Client: This site is made mostly of beta strands, where small nonpolar side chains and prolines lie among charged groups and polar backbone. How does a helical binder suit such a mixed surface? The target is a single-stranded DNA-binding protein from Mucilaginibacter, and the binder is a 64-residue minibinder.

Target sequence: MEITGRLVADATVRAVNAEKNVTGFRVAVNRRYRSQGEQKEETAYIDCTYWRGDKIAPFLTKGMLVQLSGFMTAEPWVNRDGEPMASLRFRTDEINMLTPSAKKADKKAAQAGDKKGVLKPSEQFN

Starting binder: MSRMEREFVELLREFYEKMKRFLSDRPDRREVANRAYQPVRKKFLIAQGPAQLDFMDRVWRRLQ

Here is the predicted structure of the unmutated complex.
């Protein structure tokens, strides 16, 4: 099963036990569809886990578009008002980053820019 | 049955079993379960698209 969406925030890493970490993140998935002849656009928020390592976590940044493959579950609950609710969870097997990671790109660009010594407006003059 | 269809059956069967345990003593538990299915169905449509909705509805009906 595959989903495509954008990270709501930077991924986090959590220790499960002394030898195992999980990378957690939430994605927003948008879908357009018709209902009773009207175009509708809705967003689902899906809580994802990735168990195959934590080295990718620093590159999973807010706003990144990702394609995930894995397995989805639905968790029922009832709120204080007695209304039925459902949470979607996704156990991620593979992550495909569809946009560049801002964290990697920013560090390289900043280092390259420092070498040129370009005059800034506030530094002009003299 | 396809692998995708087997994944949907397992998803819905697990969801329905969780709902039954969660609501086990309510006289309206079937009605509440059917109400809870609607947001699951909608979120699945958003995440996976419409192709399997009729299959999902048939599976859900048979679980009850």
């Amino acid at each position: 099963m595959e989903i495509t969406g954008r990270l709501v925030a930077d991924a986090t890493v959590r220790a499960v036990n002394a030898e195992k970490n999980v990378t957690g993140f939430r994605v927003a998935v948008n879908r357009r569809y018709r209902s009773q002849g009207e175009q509708k656009e809705e967003t689902a928020y899906i809580d994802c886990t990735y168990w195959r390592g934590d080295k990718i976590a620093p590159f999973l940044t807010k706003g990144m578009l990702v394609q995930l493959s894995g397995f989805m579950t639905a968790e029922p609950w009832v709120n204080r008002d007695g209304e039925p609710m459902a949470s979607l969870r996704f156990r991620t097997d593979e992550i495909n980053m569809l946009t560049p990671s801002a964290k990697k790109a920013d560090k390289k660009a900043a280092q390259a820019g420092d070498k040129k010594g370009v005059l800034k407006p506030s530094e002009q003059f003299n | 049955m396809s692998r995708m269809e087997r994944e949907f059956v397992e998803l819905l069967r697990e969801f329905y079993e969780k709902m039954k345990r969660f609501l086990s003593d309510r006289p309206d538990r079937r009605e509440v379960a059917n109400r809870a299915y609607q947001p699951v169905r909608k979120k699945f449509l958003i995440a996976q698209g419409p192709a399997q909705l009729d299959f999902m509805d048939r599976v859900w009906r048979r679980l009850q």

Consultant: Every structure here is computed, and every verdict on binding comes from a prediction, with nothing measured. The binder's first helix lies along target residues T73 to V78 and reaches M1. Its second helix meets target P84, L88, M72, R31, the stretch from E42 to A44, and the start of the chain. Each candidate is compared with the template, meaning the best design so far.

Client: What does E10->N do? This glutamate in the first helix has no stable contact with the target.

Consultant: The candidate scores level with the template. The asparagine finds no partner either, which probably explains the tie. Elsewhere, binder F22 gains contact with target P76, while binder K18 loses its packing against target E75.

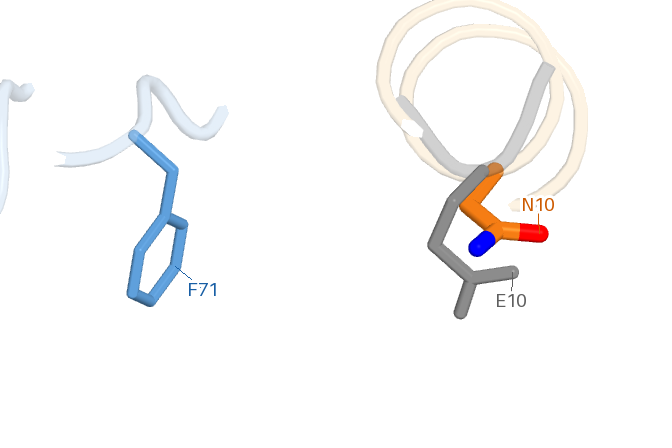
The E10->N replacement near target F71, with the old side chain in gray, the new one in orange and the target in blue. Here and below, any dashes link polar atoms that lie close in one sampled model; only those that persist from model to model count as bonds in the text.

Client: And P50->D, in the third helix, where the proline only grazes target R31?

Consultant: It scores about the same. Aspartate could in principle pair with arginine, but it makes no lasting target contact in the model.

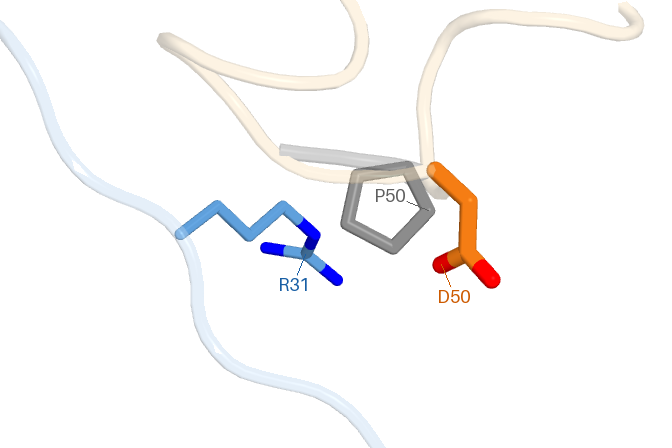
The P50->D replacement beside target R31.

Client: K42 in the second helix forms a salt bridge with target E42. What happens with K42->Q?

Consultant: The result is a tie. Glutamine hydrogen-bonds to the same glutamate, so a neutral polar partner seems sufficient here.

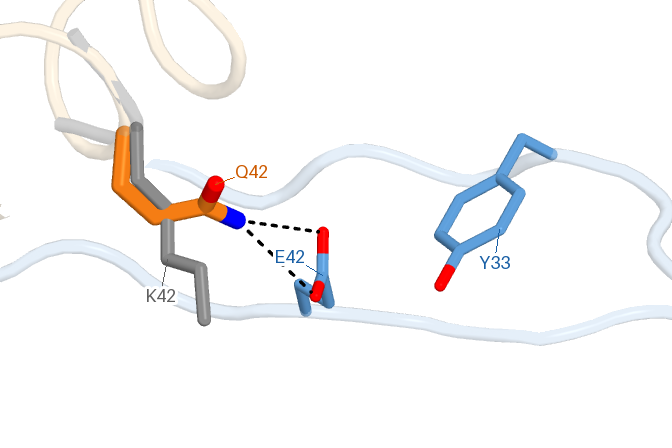
The K42->Q replacement with target Y33 and E42.

Client: How about K42->R at that same salt bridge?

Consultant: This also scores alongside the template. Arginine preserves the positive charge and the bridge to target E42, apparently doing the same job as lysine.

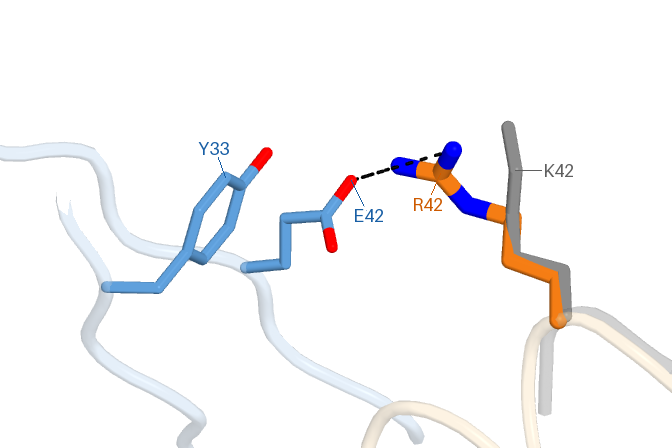
The K42->R replacement with target Y33 and E42.

Client: I46, further along that helix, rests against target R31, E42, T43 and A44. What of I46->V?

Consultant: There is no real change. Valine still fits against target E42, T43 and A44, and its backbone hydrogen-bonds to R31. The smaller branched side chain appears to cover enough of this patch.

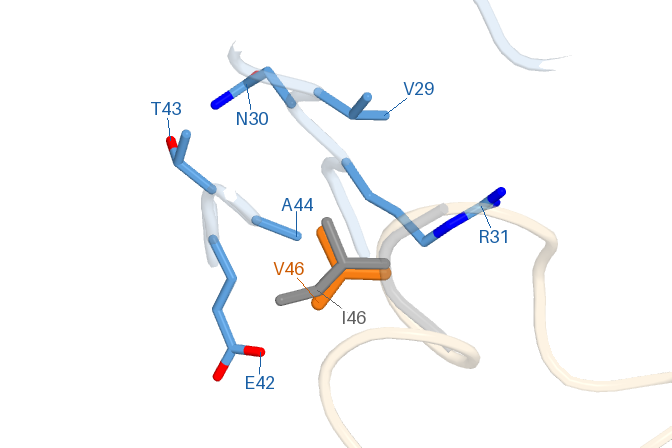
The I46->V replacement among target V29 to R31 and E42 to A44.

Client: Q48 in the second helix leans on target M1 and hydrogen-bonds to the backbone of E2. How does Q48->R fare?

Consultant: It comes out even. Arginine keeps the bond to target E2 and gives up the packing on M1, suggesting that this packing is dispensable while the bond remains.

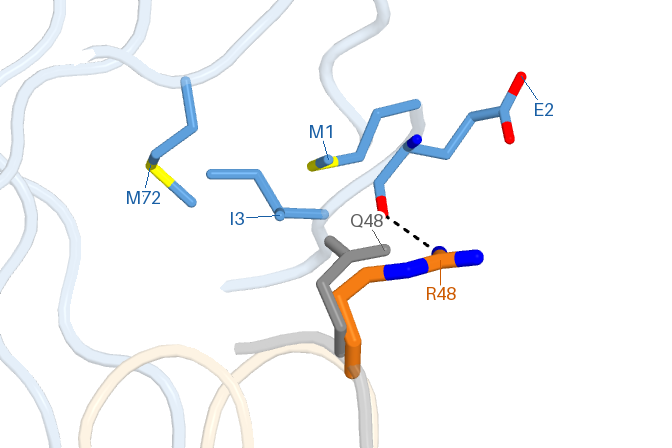
The Q48->R replacement near target M1, E2, I3 and M72.

Client: What about I46->R, where the isoleucine covers target R31 and E42 to A44?

Consultant: That candidate scores below the template. The prediction cannot place the binder reliably, so there are no new contacts to interpret. Since valine is tolerated, a plausible reading is that the patch suits a compact nonpolar group better than a long, positive one next to target R31.

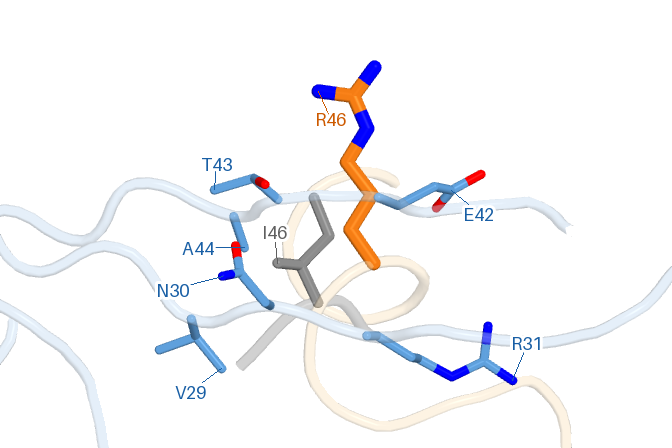
The I46->R replacement with target V29 to R31 and E42 to A44.

Client: K18 in the first helix lies against target E75 and P76 and forms a salt bridge with E75. What does K18->N give?

Consultant: It scores below the template. Asparagine still touches target P76 but loses E75 entirely, probably because it lacks both the reach and the charge of lysine. New contacts from binder F22 to target P76 and from binder L23 to target P84 do not make up the difference.

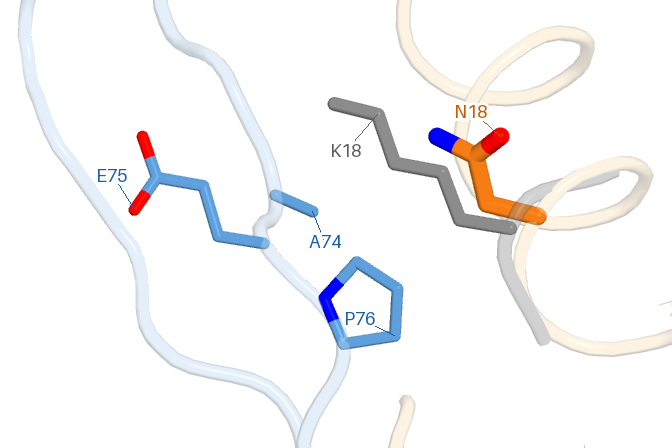
The K18->N replacement beside target A74, E75 and P76.

Client: R26 sits in a binder loop and just brushes target V78. And R26->P?

Consultant: The two score about equally. Proline has no persistent target contact, and the loop seems to accept its stiffer backbone.

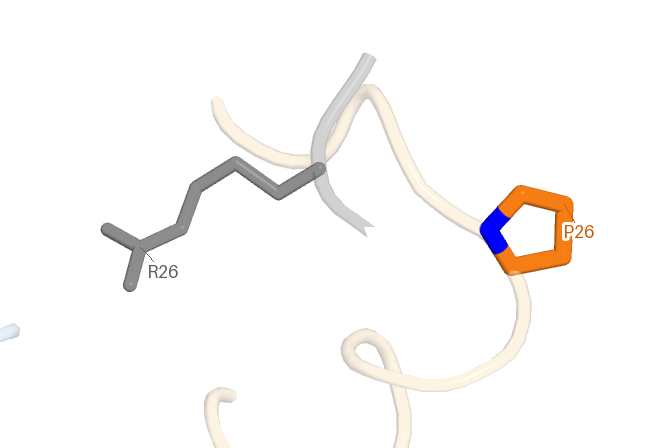
The R26->P replacement, with the old binder laid onto the new pose and no target residue close enough to draw.

Client: How does Q48->H compare, given the glutamine's contact with target M1 and its bond to the E2 backbone?

Consultant: It matches the template. Histidine keeps the packing on target M1 and loses the hydrogen bond, the reverse of arginine. Neither interaction looks essential by itself.

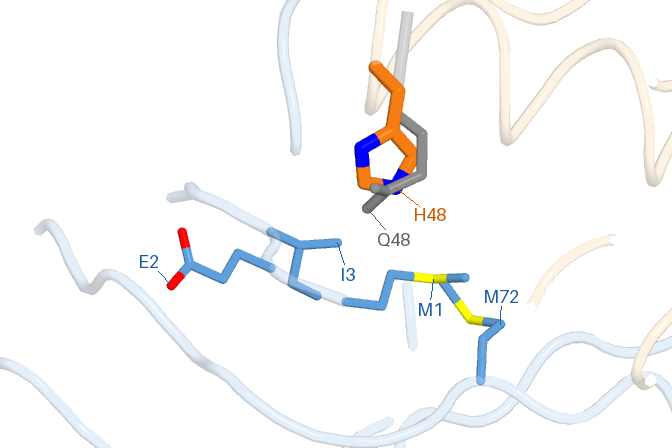
The Q48->H replacement near target M1, E2, I3 and M72.

Client: E7 in the first helix makes glancing contact with target M1. What follows from E7->Q?

Consultant: The standing is essentially unchanged. Glutamine skims target G70 and F71 instead, and with such light contact the charge seems to matter little.

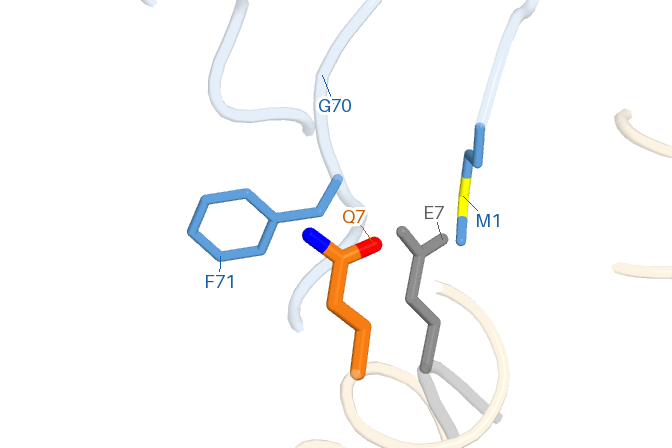
The E7->Q replacement with target M1, G70 and F71.

Client: L45 in the second helix scarcely reaches target R31. What about L45->Y?

Consultant: It scores on a par with the template, which is still the starting design. The tyrosine lies against target R31 and Y33, and the backbones of binder Y45 and I46 both hydrogen-bond to R31. The contacts do not explain why this brings no gain.

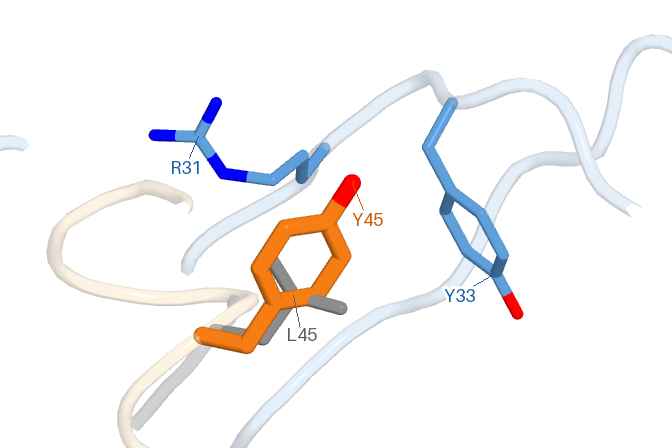
The L45->Y replacement beside target R31 and Y33.

Client: A36 in the second helix touches target P84. How does A36->L do?

Consultant: This candidate scores above the template and takes its place. Leucine keeps target P84 and extends to M85, while binder F22 gains contact with target P76. The larger nonpolar side chain probably fills space that alanine leaves open. L36 is carried forward.

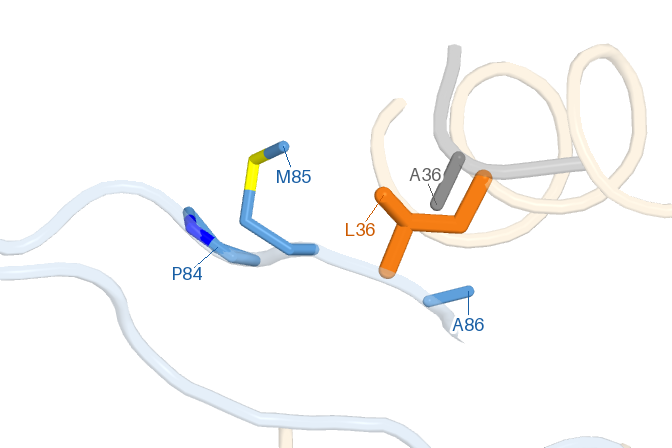
The A36->L replacement with target P84, M85 and A86.

Client: On that template, what does P50->E do at the proline that grazes target R31?

Consultant: It scores level, so the proline stays. Glutamate only brushes target R34. As with aspartate, a negative charge here appears too peripheral to form a useful pair.

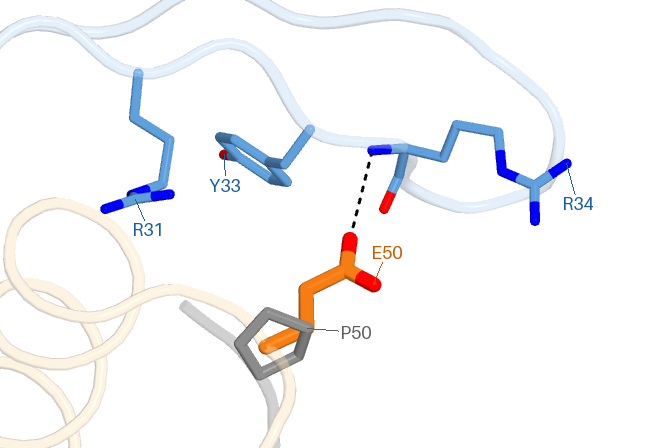
The P50->E replacement near target R31, Y33 and R34.

Client: M19 in the first helix sits against target P76. What is the result of M19->R?

Consultant: It scores below the template. Arginine hardly touches target P76. Methionine's flexible nonpolar chain probably suits the proline ring better than a side chain whose charged tip favors water.

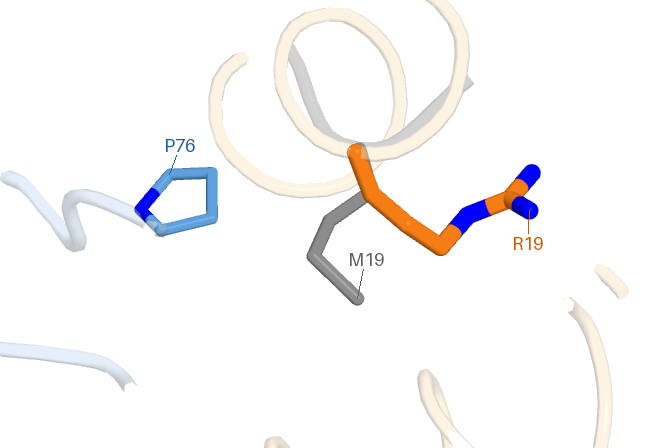
The M19->R replacement beside target P76.

Client: And K18->A, at the lysine that bridges to target E75 and touches P76?

Consultant: The score falls below the template's. Alanine retains target P76 and loses E75, just as asparagine does. Together they point to the lysine's interaction with E75 as valuable, though they do not separate charge from length.

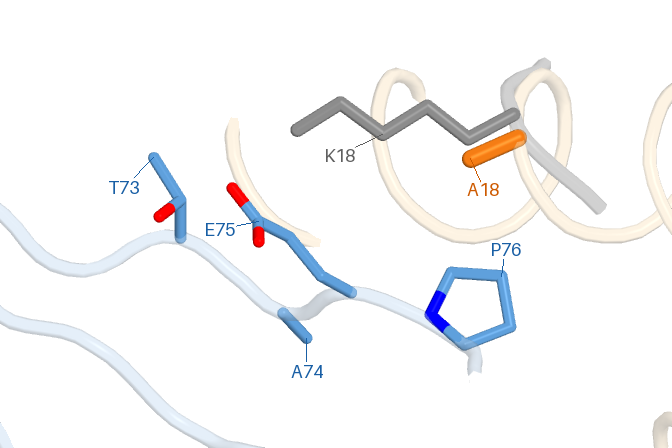
The K18->A replacement along target T73 to P76.

Client: In the current template, F15 in the first helix contacts target A74, P76 and A86. What happens with F15->L?

Consultant: The candidate scores below the template. Leucine reaches only target A74. Binder M19 also loses target P76 and binder V40 loses target A74, although binder K18 gains a hydrogen bond to the A74 backbone. The broad aromatic ring seems both to span these small residues and to support the packing around it.

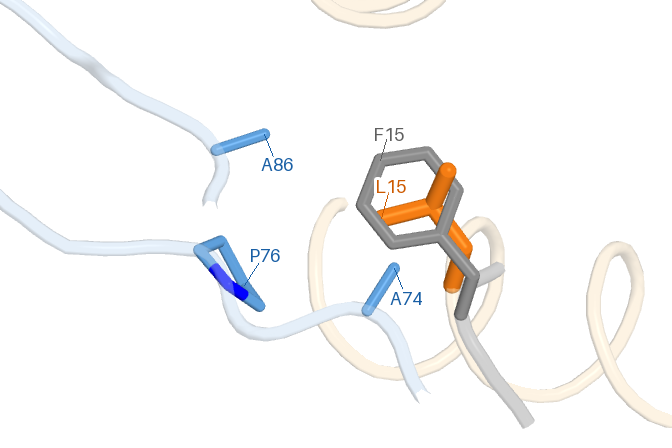
The F15->L replacement with target A74, P76 and A86.

Client: P39 lies within the second helix and has no regular target contact. What about P39->Q?

Consultant: It scores far above the template, and Q39 is carried forward with L36. Glutamine hydrogen-bonds to the backbone of target A86. Binder K18 gains a bond to the backbone of target A74, while binder K43 loses one to the backbone of target Y45. The gain may come from satisfying an exposed strand backbone group, and also from removing a proline, which lacks the backbone NH that a regular helix needs. This candidate cannot separate those effects.

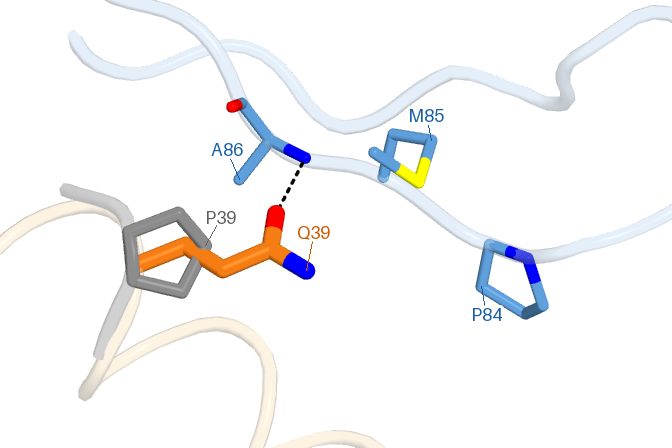
The P39->Q replacement near target P84, M85 and A86.

Client: F8 in the first helix rests on target M1. How does F8->I fare?

Consultant: It scores above the template and is kept. Isoleucine itself only skims target M1, but binder M4 now settles against that methionine, binder L11 regains the contact with target A74 seen at the start, and binder Q39 meets target M85. Removing the bulky ring may let the surrounding residues sit more closely.

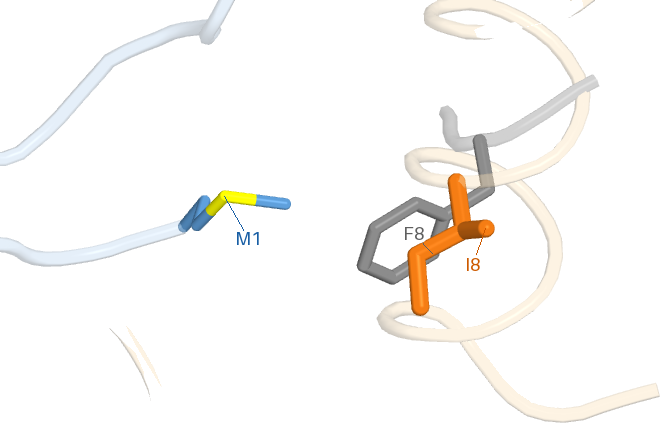
The F8->I replacement beside target M1.

Client: Which design is best overall?

Consultant: The one carrying F8->I/A36->L/P39->Q. It scores far above the start in predicted binding, and its interface is modelled with confidence.

Final binder: MSRMEREIVELLREFYEKMKRFLSDRPDRREVANRLYQQVRKKFLIAQGPAQLDFMDRVWRRLQ

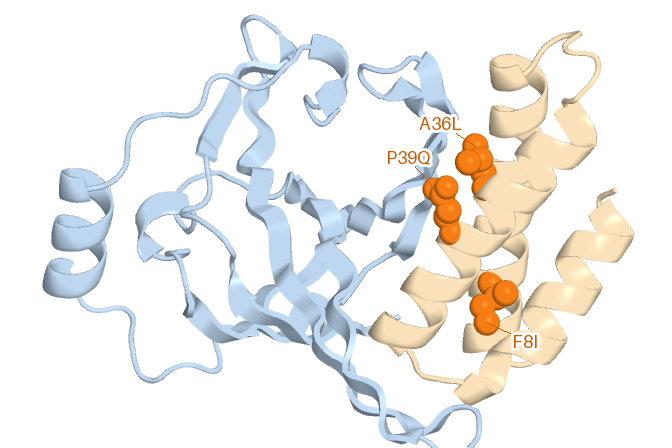
The whole final complex, with the target in pale blue, the binder in pale orange and the side chains of F8->I/A36->L/P39->Q as orange spheres.

Client: So what does this target want from a binder?

Consultant: The predictions favor nonpolar cover over the target's alanines and prolines, with polar groups placed where they reach a partner. On the first helix, that means aromatic F15 across target A74, P76 and A86, nonpolar M19 on target P76, and long, positive K18 beside target E75. At binder position 8, isoleucine is preferred to the bulkier phenylalanine.

On the second helix, they favor leucine at 36 against target P84 and M85, glutamine at 39 within reach of the target A86 backbone, and a compact branched residue, isoleucine or valine, at 46. Binder L11, F22, V32, V40, K43 and F44 also line the modelled interface, but no candidate tests their preferences.

The choices to avoid are proline at binder position 39, arginine at 19 or 46, a short neutral side chain at 18, and leucine in place of the ring at 15. Binder positions 7, 10, 26, 42, 45, 48 and 50 accept the replacements tried with little change, even when contacts are added. The predicted gains come from the fit along target P84 to A86 and from less bulk beside target M1.